A minibinder for the ferric uptake regulation protein

The target was the ferric uptake regulation protein, a bacterial regulator of iron homeostasis.

Target sequence: MDQTSLRGAGMKATYPRLKILELFELYPERHLSAADVYRLLMQSRVDIGLATVYRVLGQLSHAGLLARHQFDAQTSVFELAAKGQHDHLVCTACGAVAESSDPAIAEQARRRAARHGFVLDSYSLSLYGRCAQCRNAIKGVFE

Starting design, a 64-residue minibinder: GMTELEEFQEVYREFEQLEAELKVKLGRSSSRAERAKIRQQIRDAEFMMEPMAEGMRAARARQQ

Here is the predicted structure of the unmutated complex.
């Protein structure tokens, strides 16, 4: 339970905020949509409406406790912001998201910025392709 | 309590008010870094409003 994180961000610790943060802390490797959060809360018999789930996700994202990503045109997914810098690999066929972190890529991003006179504060890298499962199942269906 | 429709409406208004407040803050800010952050926060609020509008439409349809 991360009341300390809420307090550090200047947010009151309400029941919905605590329960939703708890989900992200239990599943730190997952990217969850609002629908995913709602479904998980229902399975745990936590009675928080879908509108409230969106309210809390927006509030936590605005406060910098969650990071929001939109890997496709229709859906935002969220993860804990405190996970630090990492890259995303997104399957264009099934939507699976894998995390990756490569110090060599991070270093090259910093060096490229420096060559242009920048001090790099952050970067974001999303790679789109086909996961191993989708590669093996069908390739070139529309070729 | 509130109906499902009223909940979506309330949350929509909260994001709409946040967007309006951020636009005022943007107009007062002279820092390039702060302005870029505020612009991103405005875009985030706008993206959250869209699912609320859809929720309102779906809730109204269920009342048919």
């Amino acid at each position: 339970m991360d009341q300390t994180s809420l307090r550090g961000a200047g947010m009151k610790a309400t029941y919905p905020r605590l329960k939703i943060l708890e989900l992200f802390e239990l599943y730190p490797e997952r990217h969850l949509s609002a629908a995913d959060v709602y479904r998980l809360l229902m399975q745990s018999r936590v009675d928080i409406g879908l509108a409230t789930v969106y309210r809390v996700l927006g509030q936590l994202s605005h406060a910098g406790l969650l990071a929001r990503h939109q890997f496709d045109a229709q859906t935002s997914v969220f993860e804990l912001a405190a996970k630090g810098q990492h890259d995303h690999l997104v399957c264009t066929a099934c939507g699976a998201v894998a995390e990756s972190s490569d110090p060599a890529i991070a270093e090259q991003a910093r060096r490229r910025a420096a060559r242009h006179g920048f001090v790099l504060d952050s970067y974001s890298l999303s790679l789109y392709g086909r996961c191993a499962q989708c590669r093996n199942a069908i390739k070139g269906v529309f070729e | 309590g509130m109906t499902e429709l009223e909940e979506f409406q309330e949350v929509y208004r909260e994001f709409e008010q946040l967007e309006a407040e951020l636009k005022v803050k943007l107009g007062r800010s002279s820092s390039r870094a702060e302005r870029a952050k505020i612009r991103q926060q405005i875009r985030d609020a706008e993206f959250m409003m869209e699912p609320m509008a859809e929720g309102m439409r779906a809730a109204r349809a269920r009342q048919q």

All structures and binding effects described here were predicted by computation, and none was measured.

The starting design met the target with two helices. On the first, Phe8 rested against target Leu50 and Ala51, and Val11 against target Ala51 and Arg55. Binder Glu10 and Glu14 formed salt bridges with that arginine, Phe15 lay across target Tyr54, Arg55 and Gly58, and Leu18 touched target His62. On the second helix, Asp44 paired with target Arg68, while Phe47 leaned on target Arg68 and Gln70. Binder Met48, Pro51 and Met52 gathered around target Tyr54, with Met48 also reaching target Phe78. Each mutation was made in the working design, the best binder up to that point.

1. The mutation p.Arg32Ser, in the second helix, increased predicted affinity. Neither the arginine nor the small, neutral serine held a persistent contact with the target in this comparison, so the contacts did not explain the gain. The variant became the working design.

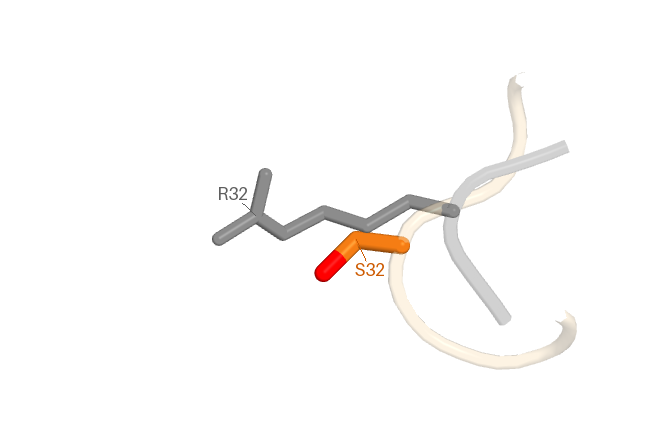
The site of p.Arg32Ser, with the old side chain gray and the new one orange; target residues, blue in close-ups, were too distant to be drawn. The close-ups each come from a single predicted structure, whose polar contacts are dashed; the text goes by what most predictions agree on, which may be fewer bonds.

2. The p.Phe15Tyr variant was predicted to bind more weakly. Phenylalanine had fitted against target Tyr54, Arg55 and Gly58. Tyrosine instead made a hydrogen bond to the backbone of Arg55, and binder Leu18 lost touch with target His62. Accommodating the hydroxyl may have cost more in packing than the bond returned.

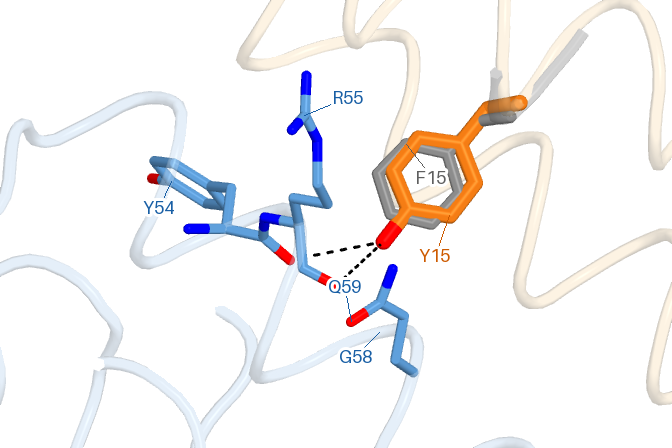
The mutation p.Phe15Tyr beside target Tyr54, Arg55, Gly58 and Gln59.

3. At the same position, p.Phe15Leu caused a large predicted loss. The complex could not be modelled reliably, leaving the leucine's contacts unknown. Together with the tyrosine result, this suggested that the target helix around Gly58, which has no side chain, suited a flat, wholly nonpolar ring. Phe15 was retained.

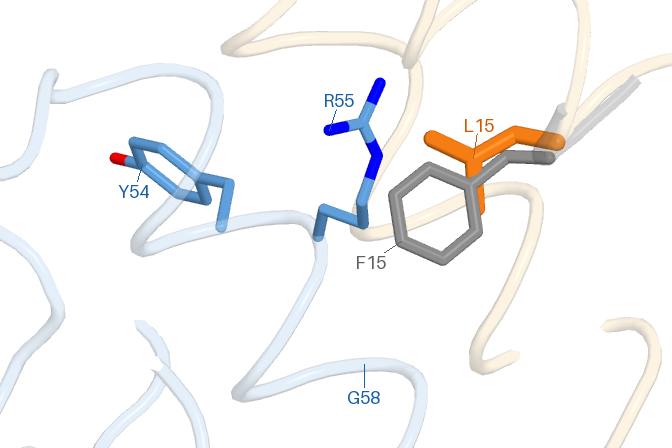
The p.Phe15Leu variant laid onto the earlier design's pose, with target Tyr54, Arg55 and Gly58.

4. With p.Glu14Leu in the first helix, predicted affinity decreased sharply. Glutamate had lain against target Arg55 and formed a salt bridge with it, a pairing that uncharged leucine cannot make. That loss plausibly explained why no dependable binding arrangement emerged.

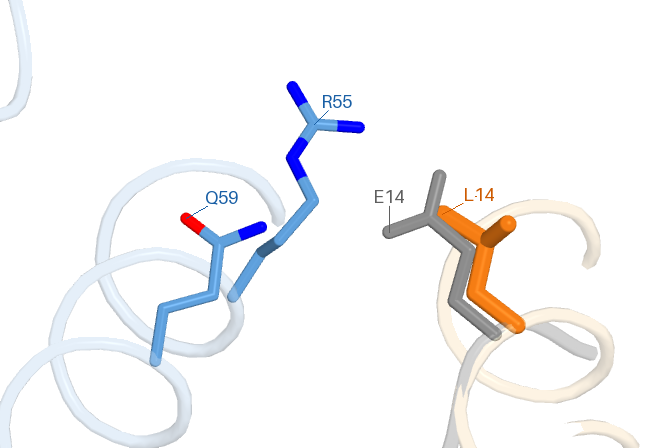
The mutation p.Glu14Leu near target Arg55 and Gln59.

5. A variant carrying p.Phe8His was predicted to bind much more weakly. Phenylalanine, early in the first helix, had covered the nonpolar target residues Leu50 and Ala51. The variant's placement was uncertain, but a smaller, more polar ring was probably a poor match for that patch.

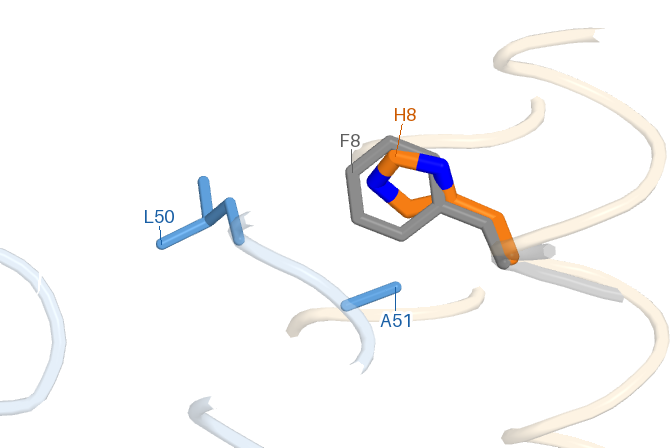
The mutation p.Phe8His with target Leu50 and Ala51.

6. The charge reversal p.Glu54Lys, in the binder's second helix, gave a predicted gain. Neither side chain engaged the target consistently, so any cause, such as a changed balance of charge along the helix, remained conjectural. Lys54 joined Ser32 in the working design.

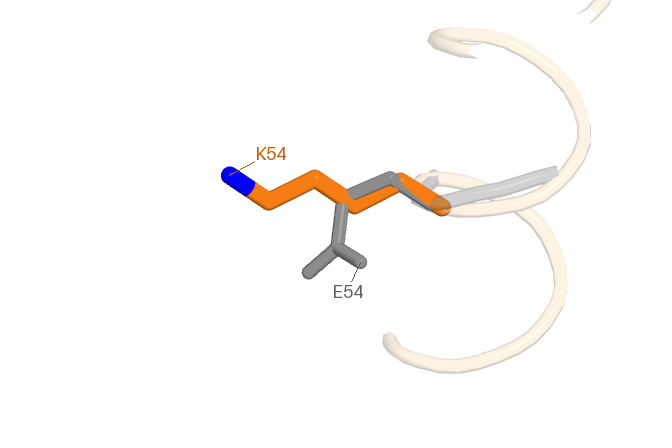
The site of p.Glu54Lys, with no target residue near enough to be drawn.

7. Predicted affinity fell steeply with p.Asp44Ala. Aspartate had formed a salt bridge from the second helix to Arg68, on a target strand. Alanine's methyl group offered no counter-charge, and the variant could not be placed with confidence, suggesting that the ion pair helped to locate this helix.

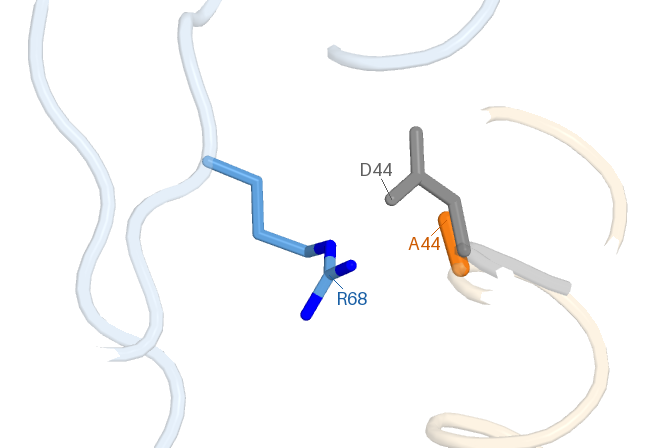
The mutation p.Asp44Ala opposite target Arg68.

8. The p.Pro51Gln variant was predicted to bind much more tightly. Proline had simply rested on target Tyr54, whereas glutamine kept that contact and added a hydrogen bond. Nearby, binder Phe47 exchanged target Gln70 for Ser76 and Met48 left Tyr54, while binder Glu14 kept its salt bridge to target Arg55 but no longer lay against it. Proline lacks the backbone NH used in helical hydrogen bonding, so a more regular second helix may have contributed. The mutation was carried forward.

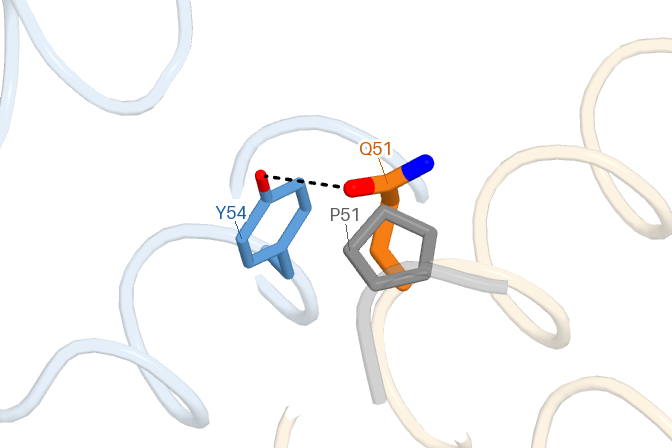
The mutation p.Pro51Gln beside target Tyr54.

9. One residue along, p.Met52Phe brought a large predicted loss. In the working design, methionine nestled against target Ala51 and Tyr54. No trustworthy arrangement was found for the variant, perhaps because a rigid ring could not follow a contour that the flexible chain had fitted.

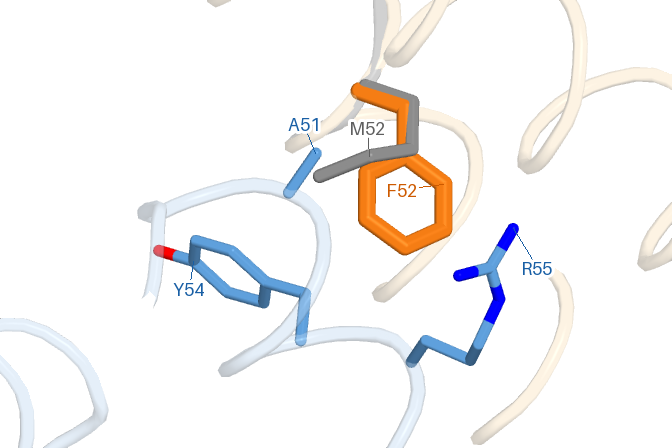
The p.Met52Phe variant superimposed on the earlier design's pose, with target Ala51, Tyr54 and Arg55.

10. Introducing p.Met48Trp greatly decreased predicted affinity. Methionine had touched target Gly58 and Phe78, and tryptophan kept these neighbours while also reaching Tyr54, Leu57 and Arg68. The wider contact did not itself explain the loss, although the bulky indole may have crowded the space between the target's helix and strands.

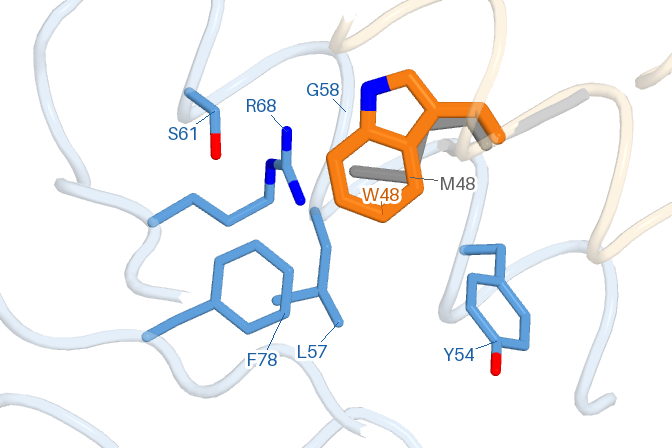
The mutation p.Met48Trp among target Tyr54, Leu57, Gly58, Ser61, Arg68 and Phe78.

11. The mutation p.Glu14Asn led to far weaker predicted binding. Asparagine is polar, but shorter than glutamate and neutral, so it could not preserve the salt bridge to target Arg55. As with leucine, the binder's position was unresolved, and polarity alone appeared insufficient.

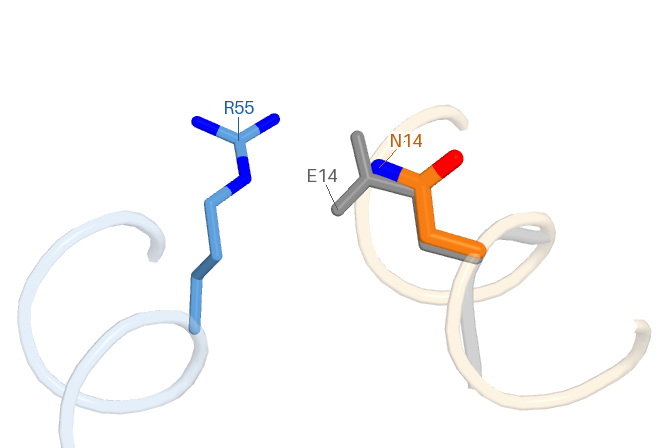
The p.Glu14Asn variant overlaid on the earlier design's pose, with target Arg55.

12. For p.Glu14Gln, the predicted loss was also large. Glutamine has nearly the shape of glutamate, yet it only grazed target Arg55, and binder Glu10 lost its own salt bridge to that residue. All three replacements thus pointed to negative charge as the important property of Glu14, which stayed in the working design.

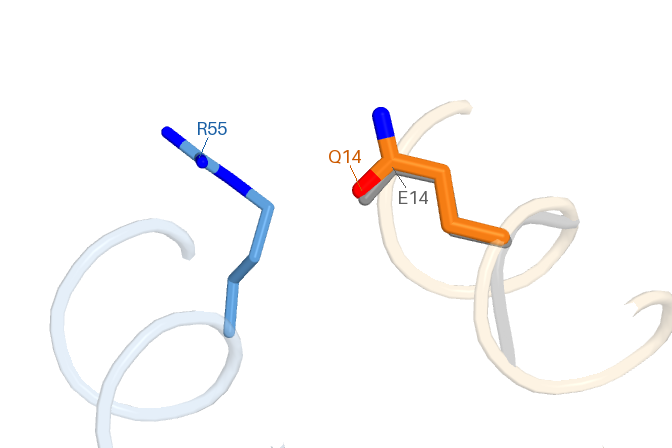
The mutation p.Glu14Gln near target Arg55.

13. With p.Phe47Met, the binder was predicted to bind far more weakly. The ring had lain against target Arg68 and Ser76, while the variant gave no reliable picture of the interface. An aromatic face can stack against arginine, and methionine may have lacked the broad surface needed here.

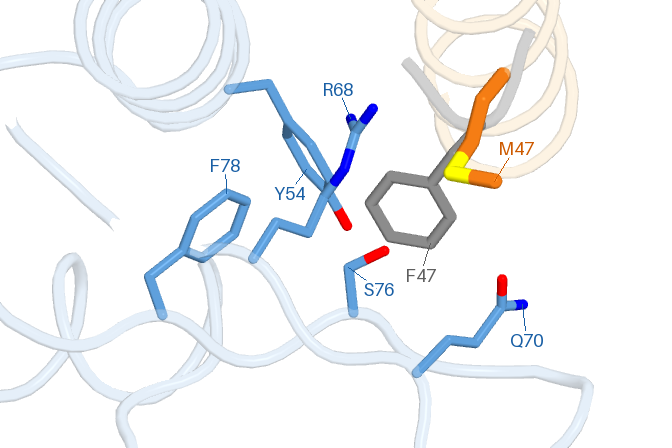
The mutation p.Phe47Met with target Tyr54, Arg68, Gln70, Ser76 and Phe78.

14. Predicted affinity decreased with p.Gln51Thr. Threonine still touched target Tyr54 but made no hydrogen bond to it. In addition, binder Phe15 parted from Tyr54, and binder Met52 from target Ala51. A short, beta-branched residue, less suited to a helix, may have disturbed the surrounding fit.

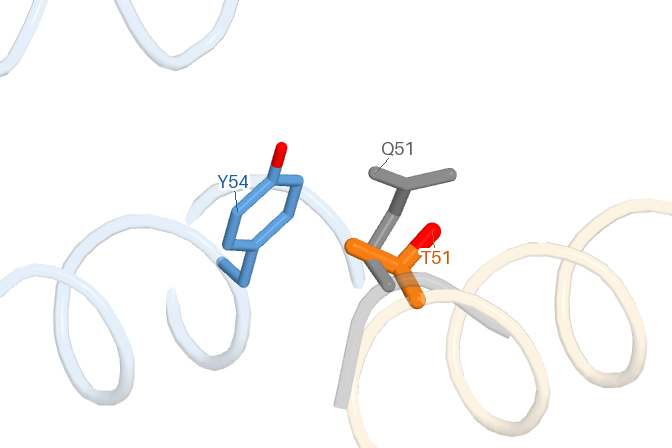
The mutation p.Gln51Thr next to target Tyr54.

15. Reversing a charge through p.Asp44Lys produced a large predicted loss. Aspartate had sat against target Arg68 in a salt bridge, whereas lysine would be expected to repel the arginine. The variant had no well-defined placement, which agreed with the alanine result in suggesting a need for an acidic residue.

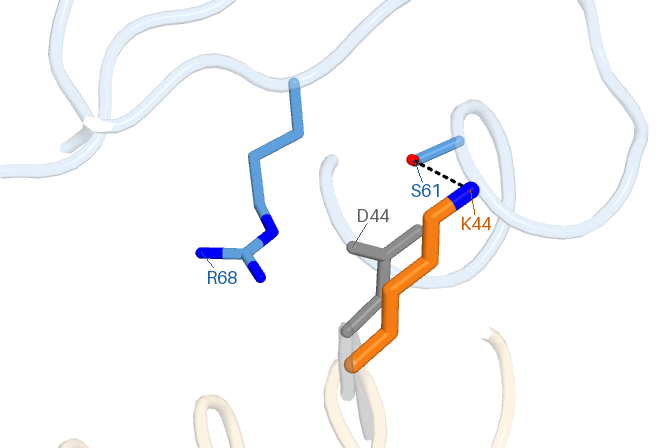
The mutation p.Asp44Lys near target Ser61 and Arg68.

16. The mutation p.Gln51Met left predicted affinity essentially unchanged. Methionine lay against target Tyr54 without glutamine's hydrogen bond, so that bond appeared dispensable. What the two residues share, and proline and threonine lack, is a long, unbranched side chain well suited to a helix. The working design kept Gln51.

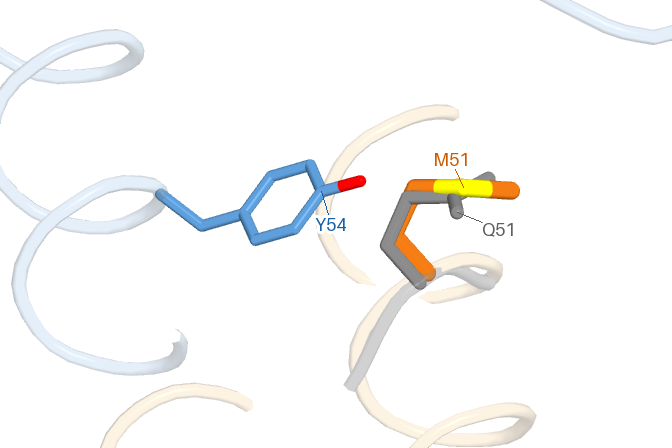
The mutation p.Gln51Met alongside target Tyr54.

17. The p.Phe8Asn variant showed a steep decrease in predicted affinity. Phenylalanine had rested on target Ala51 in the working design, and with asparagine the modelled complex was too uncertain to interpret. As with histidine, a smaller and more polar side chain probably failed to cover this nonpolar surface.

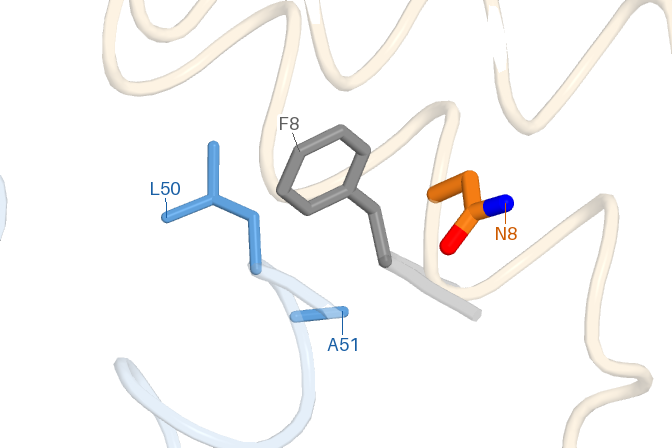
The mutation p.Phe8Asn beside target Leu50 and Ala51.

The best design overall combined p.Arg32Ser, p.Pro51Gln and p.Glu54Lys. It was predicted to bind much more tightly than the starting design, and its interface was modelled with confidence. In that model, binder Ser32 formed a hydrogen bond to target Asp121, a contact not evident when the serine was introduced, and binder Gln41 formed hydrogen bonds to the side chain and backbone of target His62.

Final design: GMTELEEFQEVYREFEQLEAELKVKLGRSSSSAERAKIRQQIRDAEFMMEQMAKGMRAARARQQ

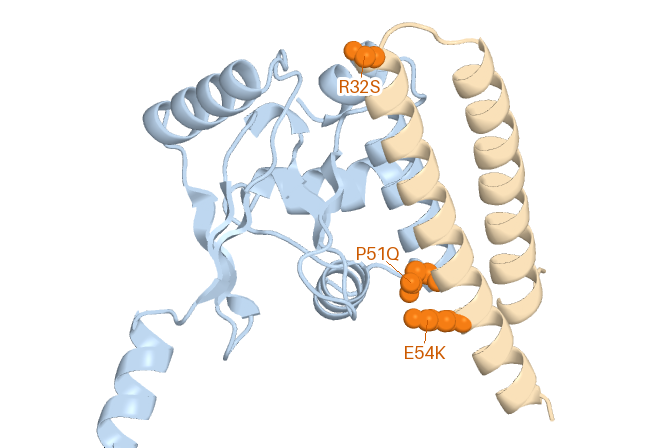
The whole final complex, with the target pale blue, the binder pale orange and the side chains that differ from the start as orange spheres.

Against this target, the predictions favored acidic side chains facing the arginines: binder Glu14, accompanied by Glu10, at target Arg55, and binder Asp44 at target Arg68. They favored phenylalanine at binder positions 8, 15 and 47, lying respectively on target Ala51, on the helical surface around Gly58, and on Arg68. Flexible methionines were preferred at binder positions 48 and 52, and a long, helix-compatible glutamine or methionine at position 51 against target Tyr54. Serine at binder position 32 and lysine at 54 also helped, for less clear reasons. The predictions argued against neutralizing or reversing the interface acids, making the phenylalanines smaller or more polar, replacing the methionines with bulky rings, and placing proline or threonine at position 51.